The binder in these notes covers a patch of the target built from three kinds of structure. Strands supply F41, I73, E75, W82, L84, D86, V91, H93 and F95; helices add Y102, Y103, L105, I108 and W109; loops contribute I36, I37, D39, N71 and G88, among others. The patch is therefore largely greasy and aromatic, with acidic residues (E75, D86) set into it and loop backbone exposed around I36. The target is the ribosomal silencing factor RsfS from Atribacterota, a member of a protein family that keeps the two ribosomal subunits from joining. Every structure and every binding effect described here was computed, not measured.

Target sequence: MYLKSNAKKIAIFFAQALEEKKAKDIVILDIKRISIIADYFIISTAQSTTHLKTLSNTIIKKLKESNINRNLIYEGNANTGWVLLDCGDVVIHLFSEEKRNYYHLEYIWQEAKKITAW

The binder is a nanobody, a single antibody domain that reaches its target mainly through three loops, CDR1 to CDR3. Residues are numbered sequentially along each chain, not by an antibody scheme.

Starting binder sequence: QVQLVESGGGLVQAGGSLRLSCAASGFTFPPLSLYWYRQAPGKEREWVAAIDLRTGKLRYADSVKGRFTISRDNAKNTVYLQMNSLKPEDTAVYYCNVFHRDGGPDYYEYWGQGTQVTVSA

Structure prediction before any mutation:
Amino acid sequence: MYLKSNAKKIAIFFAQALEEKKAKDIVILDIKRISIIADYFIISTAQSTTHLKTLSNTIIKKLKESNINRNLIYEGNANTGWVLLDCGDVVIHLFSEEKRNYYHLEYIWQEAKKITAW
Amino acid sequence: QVQLVESGGGLVQAGGSLRLSCAASGFTFPPLSLYWYRQAPGKEREWVAAIDLRTGKLRYADSVKGRFTISRDNAKNTVYLQMNSLKPEDTAVYYCNVFHRDGGPDYYEYWGQGTQVTVSA
């Protein structure tokens, strides 16, 4: 599937991929009216280090296989409980349960609209 | 320590120009974005202009579009706001605001002290 131009559709596509891989507490935040740094954040929880690696690899694989015209910047480390996958206008934060509860990233972005249907 | 220092404010007649500077220092990691805000006495702070420091993407508030321009000098870690065709309603304290991640998932904002711009009729 070629997802050339629509950041919302790309964010939903990634959220669906995470859901297929049993990621927990998937949240899509629309931040384009709040910040210049991205259009959408995806935040999700992995249940183990191995699961976090699987989720990270799933996103990387989907980006390549679907010919999504976005560059990827990878930060963090699954072993530390946090990985960032930055696709420019779509930014994905993957956490262990412990780090998800510690950082509470949604509070910083609490004015953002959540996308509730995908 | 992270520091943001605005400069370039002053008194100018309507129709005139000023260039504001925001010099940034002390960041361990490059900042993500820089915003210019302004606040007139008794009014809420309002957004004026923004730059995504990773991509160079720019945005301007409608009230300043066509009159104000952001530029930057990466060698000096400085962002500029060129203000042309100034109006009395542009009178305010101008602040730069930097948005940043410091190697982890937390996002931080930093504010400068502000620089006064006064536009006389």

In the starting model, the binder's CDR1 and CDR2 lay over the target's I36 loop. Y35 and R59 hydrogen-bonded to target backbone there, and R54 paired with the acidic D86. CDR3 covered the rest: R101 formed a salt bridge with E75, P105 sat among W82, F95 and Y103, and Y107 filled a pocket lined by I37, F41, H93, L105 and W109. Each step below was compared with the best design so far, called the reference.

Step 1 combined A50→M in CDR2 with P105→A in CDR3. The pair ranked far lower than the reference, which stayed unchanged. A50 had rested against the target's I36, and P105 against W82, F95 and Y103. The variant could not be placed reliably, so its new contacts are unknown. Alanine offers less surface than proline to those aromatic residues, which may have contributed, but the two mutations were not separated.

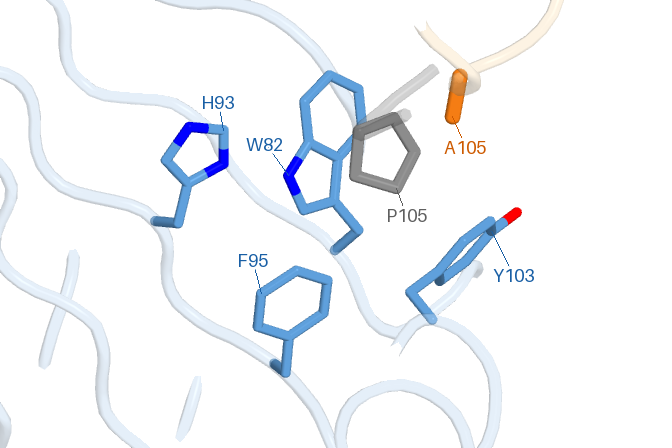
P105→A, with the variant laid onto the earlier design's pose, near the target's W82, H93, F95 and Y103; the old side chain is gray, the new one orange and the target's residues blue. Each close-up shows one of several predicted models, with close polar atoms joined by dashes; the discussion ignores those that don't recur across predictions.

Step 2 made a single mutation in CDR2, D52→N. It brought a predicted gain and became the new reference. D52 had only leaned on the target's I36; N52 kept that contact and added a hydrogen bond to the backbone of I36. The likely reason is that asparagine stayed polar but dropped the negative charge. Nearby, R54 gave up its bond to the backbone of I37 and settled against I73 and D86.

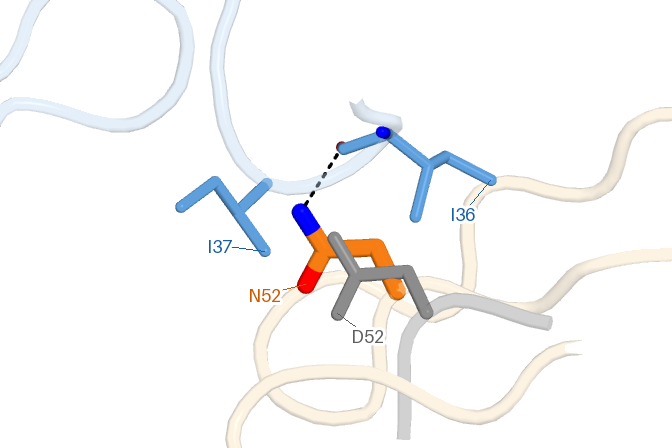
D52→N beside the target's I36 and I37.

Step 3 changed another CDR2 residue, L58→T. Predicted affinity was lower, and the mutation was dropped. Both L58 and T58 touched the target's I36 only lightly, so the contacts do not explain the loss.

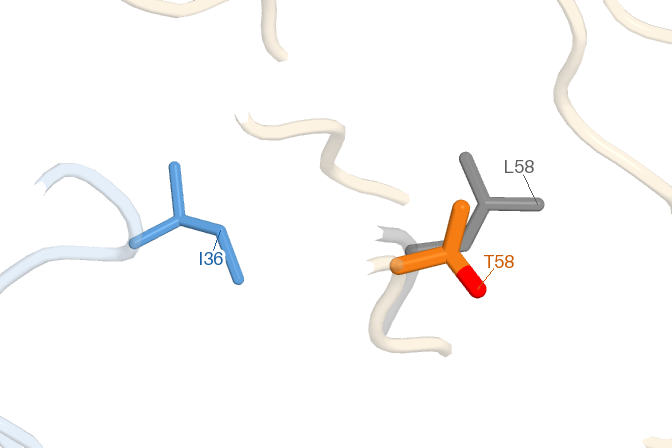
L58→T beside the target's I36.

Step 4 joined four mutations: N52→H + K57→S in CDR2 and P105→T + Y107→M in CDR3. The result was a large predicted loss, and the reference stood. In the reference, N52 bonded to the backbone of I36, K57 paired with the target's D39 while lying near the like-charged K4, and P105 and Y107 filled the aromatic side of the patch. No dependable pose came back for the variant. Methionine is greasy but not aromatic, and serine carries no charge to pair with D39; either change could have hurt, and the step cannot say which did.

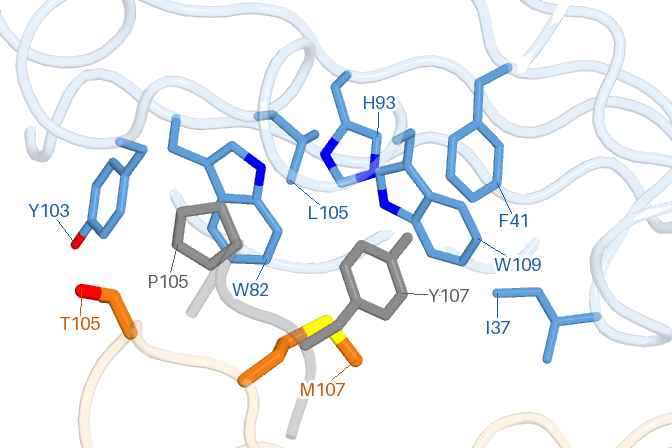
Y107→M and P105→T, laid onto the earlier design's pose, near the target's I37, F41, W82, H93, Y103, L105 and W109.

Step 5 paired Y35→F in CDR1 with Y107→N in CDR3. It ranked far worse than the reference and was not kept. Y35 had hydrogen-bonded to the backbone of I36, a bond phenylalanine cannot make with its side chain. Y107 had sat among I37, F41, H93, L105 and W109, with a hydrogen bond to H93. The variant's pose was again unreliable, and the pair alone does not show which mutation mattered.

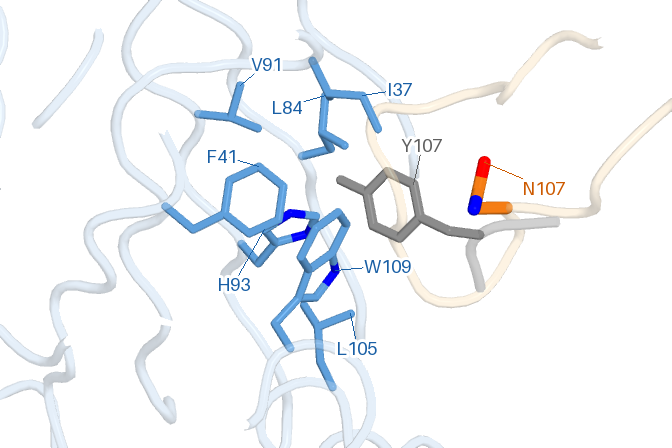
Y107→N near the target's I37, F41, L84, V91, H93, L105 and W109.

Step 6 replaced an arginine in CDR3, R101→P. The predicted loss was large, and the reference did not move. R101 had formed a salt bridge with the target's E75 and lain along L84. Proline has no charge to offer E75, which probably accounts for at least part of the drop, though the variant had no trustworthy pose to examine.

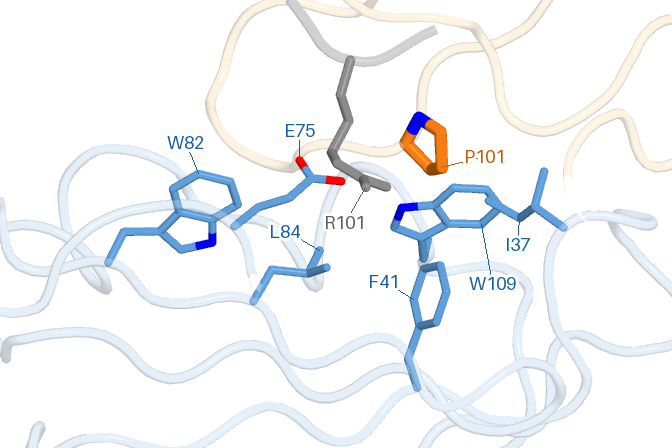
R101→P, laid onto the earlier design's pose, near the target's I37, F41, E75, W82, L84 and W109.

Step 7 tested Y107→N by itself. It too ranked far below the reference and was rejected. This mutation was therefore enough to cause a large predicted loss without any change at Y35, whose own role in step 5 remains open. Asparagine is smaller than tyrosine and has no aromatic ring, a poor match for a pocket lined by F41, L105 and W109. The model gave no dependable view of N107.

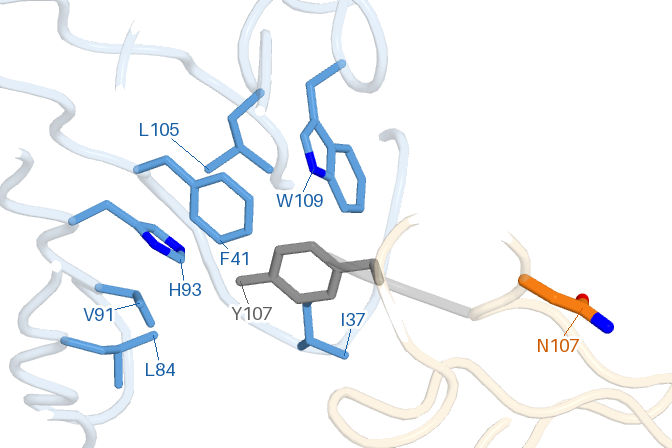
Y107→N alone, laid onto the earlier design's pose, near the target's I37, F41, L84, V91, H93, L105 and W109.

Step 8 combined S33→A in CDR1 with D106→Y in CDR3. The pair ranked better and became the reference. Position 33 grazed I36 and I37 both before and after. D106 had touched only the target's Y103, whereas Y106 lay against Y103 and L105 and hydrogen-bonded to the backbone of Y103. The larger aromatic side chain plausibly suited this helical surface better. There was a price: Y107 lost its contacts with H93, and F99 moved off W109. The step did not divide the credit between its two mutations.

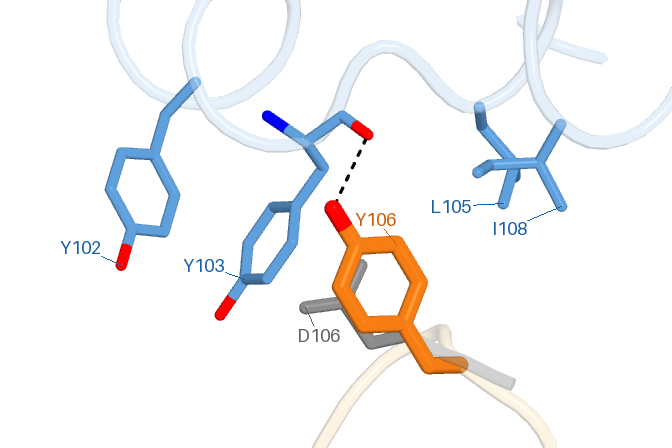
D106→Y near the target's Y102, Y103, L105 and I108.

Step 9 made four mutations at the margins: P30→Q in CDR1 and H100→T + D102→N + E109→Q in CDR3. Together they gave a predicted gain, and all four were carried forward. Q30 now brushed the target's I73, while the three CDR3 positions had no steady contact with the target before or after. The contacts do not explain the improvement, and no single mutation can claim it.

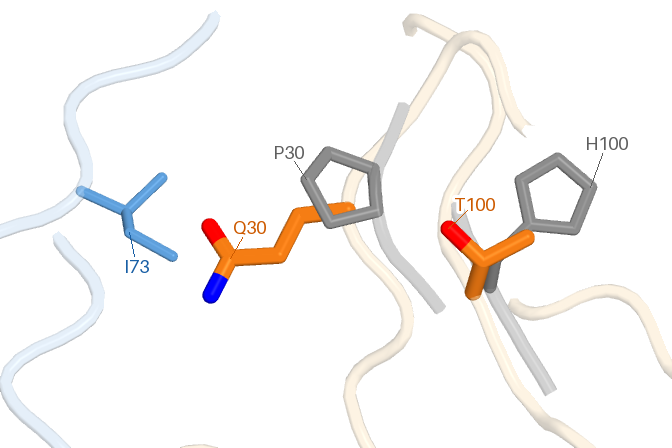
P30→Q and H100→T, with the target's I73.

Step 10 reversed one of those mutations, Q30→P. The variant ranked level with the reference, so nothing was carried forward. Proline and glutamine both grazed I73. Small new contacts, from N52 to I36 and from T55 to D89, brought no clear predicted benefit.

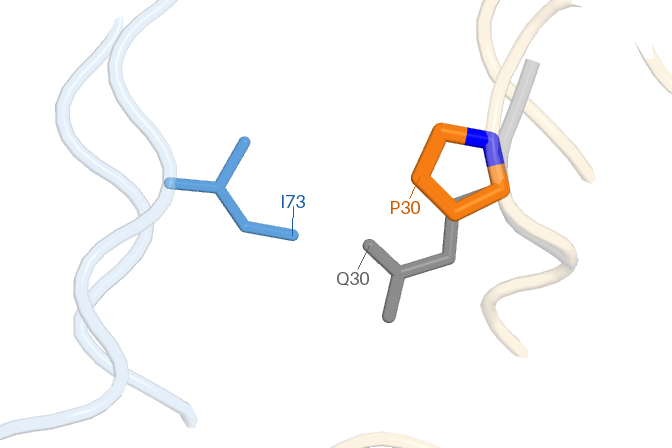
Q30→P beside the target's I73.

Step 11 joined A33→G in CDR1, R54→Y in CDR2 and G104→P + Y106→F in CDR3. It ranked far lower, and the reference was kept. By now R54 paired with D86 and hydrogen-bonded to the backbone of N71 and D86. Y54 kept the N71 bond and touched I73, D86 and G88, but had no positive charge for D86. F106 lost the bond to the backbone of Y103 along with the contact to L105, while P104 gained contact with W82 and Y103. The lost charge pair is a likely contributor, not a proven one.

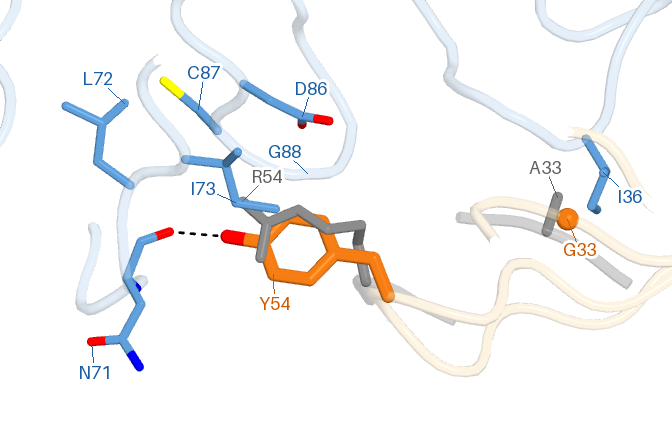
R54→Y and A33→G near the target's I36, N71, L72, I73, D86, C87 and G88.

Step 12 combined L32→D in CDR1, I51→V + T55→Y in CDR2 and G104→N in CDR3. Predicted affinity was lower, and the set was discarded. Y55 gained a hydrogen bond to D86, and N104 reached Y103. However, D32 put a negative charge close to the target's own D86, and R54 lost its bonds to the backbone of N71 and D86. Repulsion between like charges may have outweighed the new contacts, though the mutations were not tested apart.

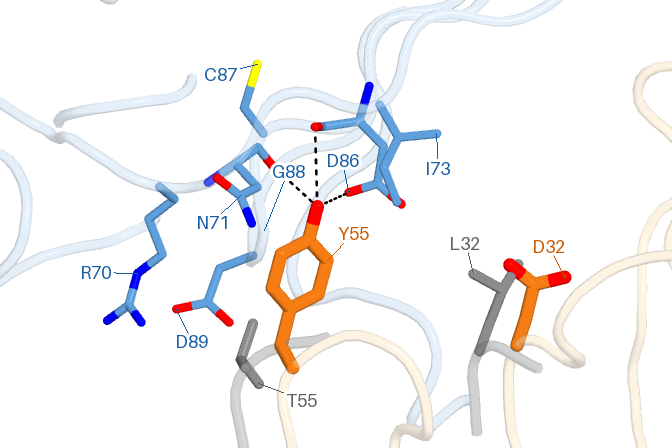
T55→Y and L32→D near the target's R70, N71, I73, D86, C87, G88 and D89.

Step 13 enlarged one CDR2 residue, A50→F. It ranked worse than the reference and was not adopted. Both A50 and F50 lay against I36, but around the larger ring Y35 lost its bond to the backbone of I36, R59 lost its bond to the backbone of K32, and K57 came away from I36. The bulk of phenylalanine probably disturbed these neighbors.

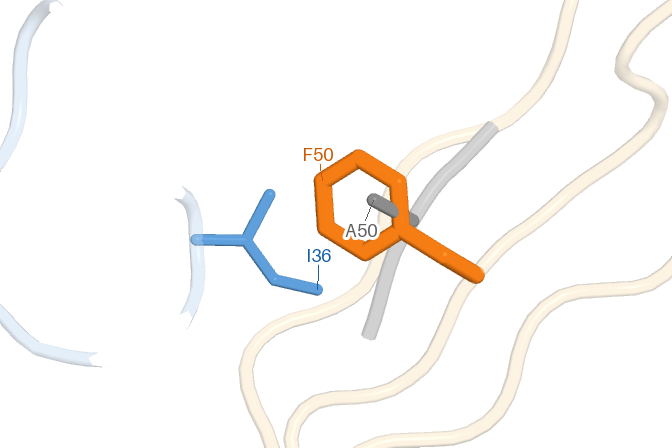
A50→F beside the target's I36.

Step 14 tried Y106→E in CDR3. The outcome was a predicted loss, and Y106 was retained. E106 still touched Y103 but gave up its hydrogen bond to that residue's backbone and its contacts with L105 and I108. Y107 regained H93 and F99 regained W109, yet R101 lost its salt bridge with D86. A charged side chain probably suited the greasy L105 and I108 less well than tyrosine did.

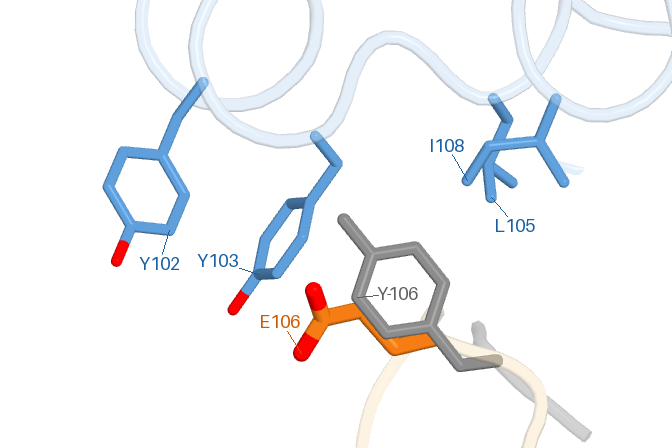
Y106→E near the target's Y102, Y103, L105 and I108.

Step 15 returned position 106 to its original residue, Y106→D. This also ranked lower, so the reference remained. D106 kept only Y103, losing the backbone bond and the contacts with L105 and I108. With A33 held fixed, the result supports tyrosine over aspartate here, and the likely reason is again a short, charged side chain in place of a large aromatic one.

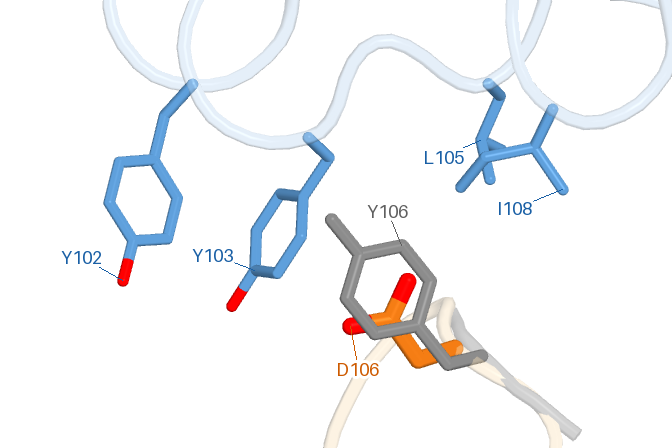
Y106→D near the target's Y102, Y103, L105 and I108.

Step 16 placed four mutations in CDR3: T100→N + N102→D + Y106→E + Q109→Y. The predicted loss was large, and none was kept. E106 again held only Y103, and Y35 lost its bond to the backbone of I36. Positions 100, 102 and 109 still had no steady target contact. The drop was larger than for Y106→E alone, and the contacts do not clearly show why.

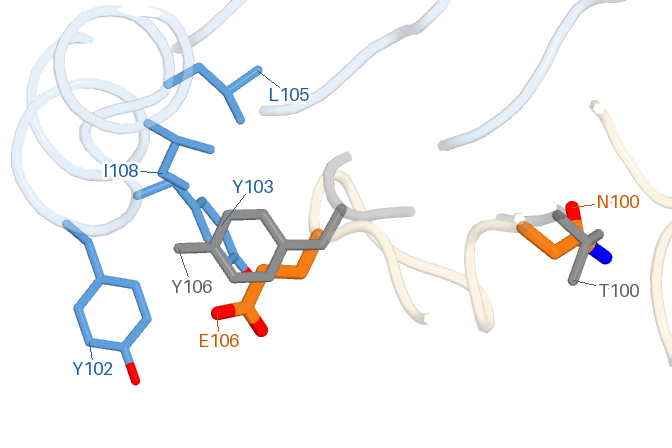
Y106→E and T100→N near the target's Y102, Y103, L105 and I108.

Step 17 returned to CDR2 with N52→I. It ranked far worse, leaving the reference in place. N52 had hydrogen-bonded to the backbone of I36 and I37; I52 merely rested on I36, and Y35 lost its own bond to the I36 backbone. Isoleucine's side chain cannot hydrogen-bond, which probably explains much of the loss.

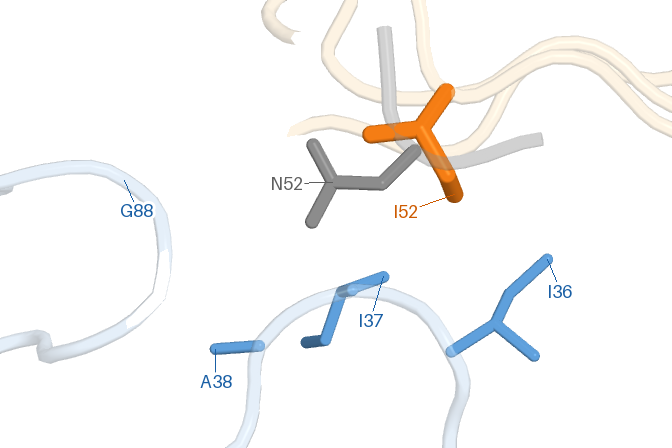
N52→I near the target's I36, I37, A38 and G88.

The best design overall was the one reached at step 9, predicted to bind far better than the starting binder. It carried P30→Q, S33→A, D52→N, H100→T, D102→N, D106→Y and E109→Q.

Final binder sequence: QVQLVESGGGLVQAGGSLRLSCAASGFTFQPLALYWYRQAPGKEREWVAAINLRTGKLRYADSVKGRFTISRDNAKNTVYLQMNSLKPEDTAVYYCNVFTRNGGPYYYQYWGQGTQVTVSA

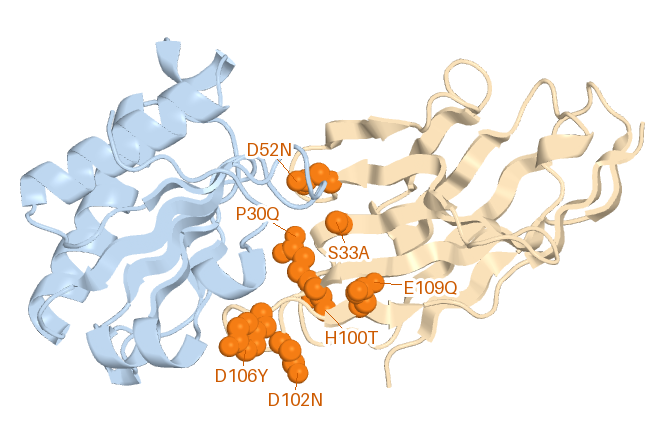
The whole final complex, with the target pale blue, the binder pale orange and the side chains that differ from the start shown as orange spheres.

What did this target want from a binder, as far as the predictions went? At the I36 loop, they favored a neutral, polar side chain at position 52: asparagine ranked above aspartate and far above isoleucine. Next to it, position 50 favored small alanine over bulky phenylalanine. Y35 and R59 also bonded to target backbone in this region, but Y35 was changed only alongside Y107, and R59 never was.

Facing the acidic residues, the predictions favored arginine. R101 met E75 and D86, and its replacement by proline ranked far lower. R54 met D86, though it was replaced only within a group. Adding negative charge near D86, as L32→D did, looked unwise, with the same caveat.

On the greasy, aromatic side, tyrosine was favored at 107, where asparagine alone was enough for a large predicted loss, and at 106, where both acidic residues ranked lower. P105 filled a similar role among W82, F95, Y103 and L105, but its replacements were tested only in company. Leucine was favored over threonine at 58, for reasons the contacts leave open. The changes at 30, 100, 102 and 109 helped as a set, also without a clear cause, and position 30 seemed to accept glutamine or proline equally.

The predictions thus favored keeping aromatic side chains against the pocket and helices, positive charge opposite E75 and D86, and a compact, hydrogen-bonding CDR2 over the I36 loop. They spoke against bulk at 50, a purely greasy side chain at 52 and acidic residues at 106.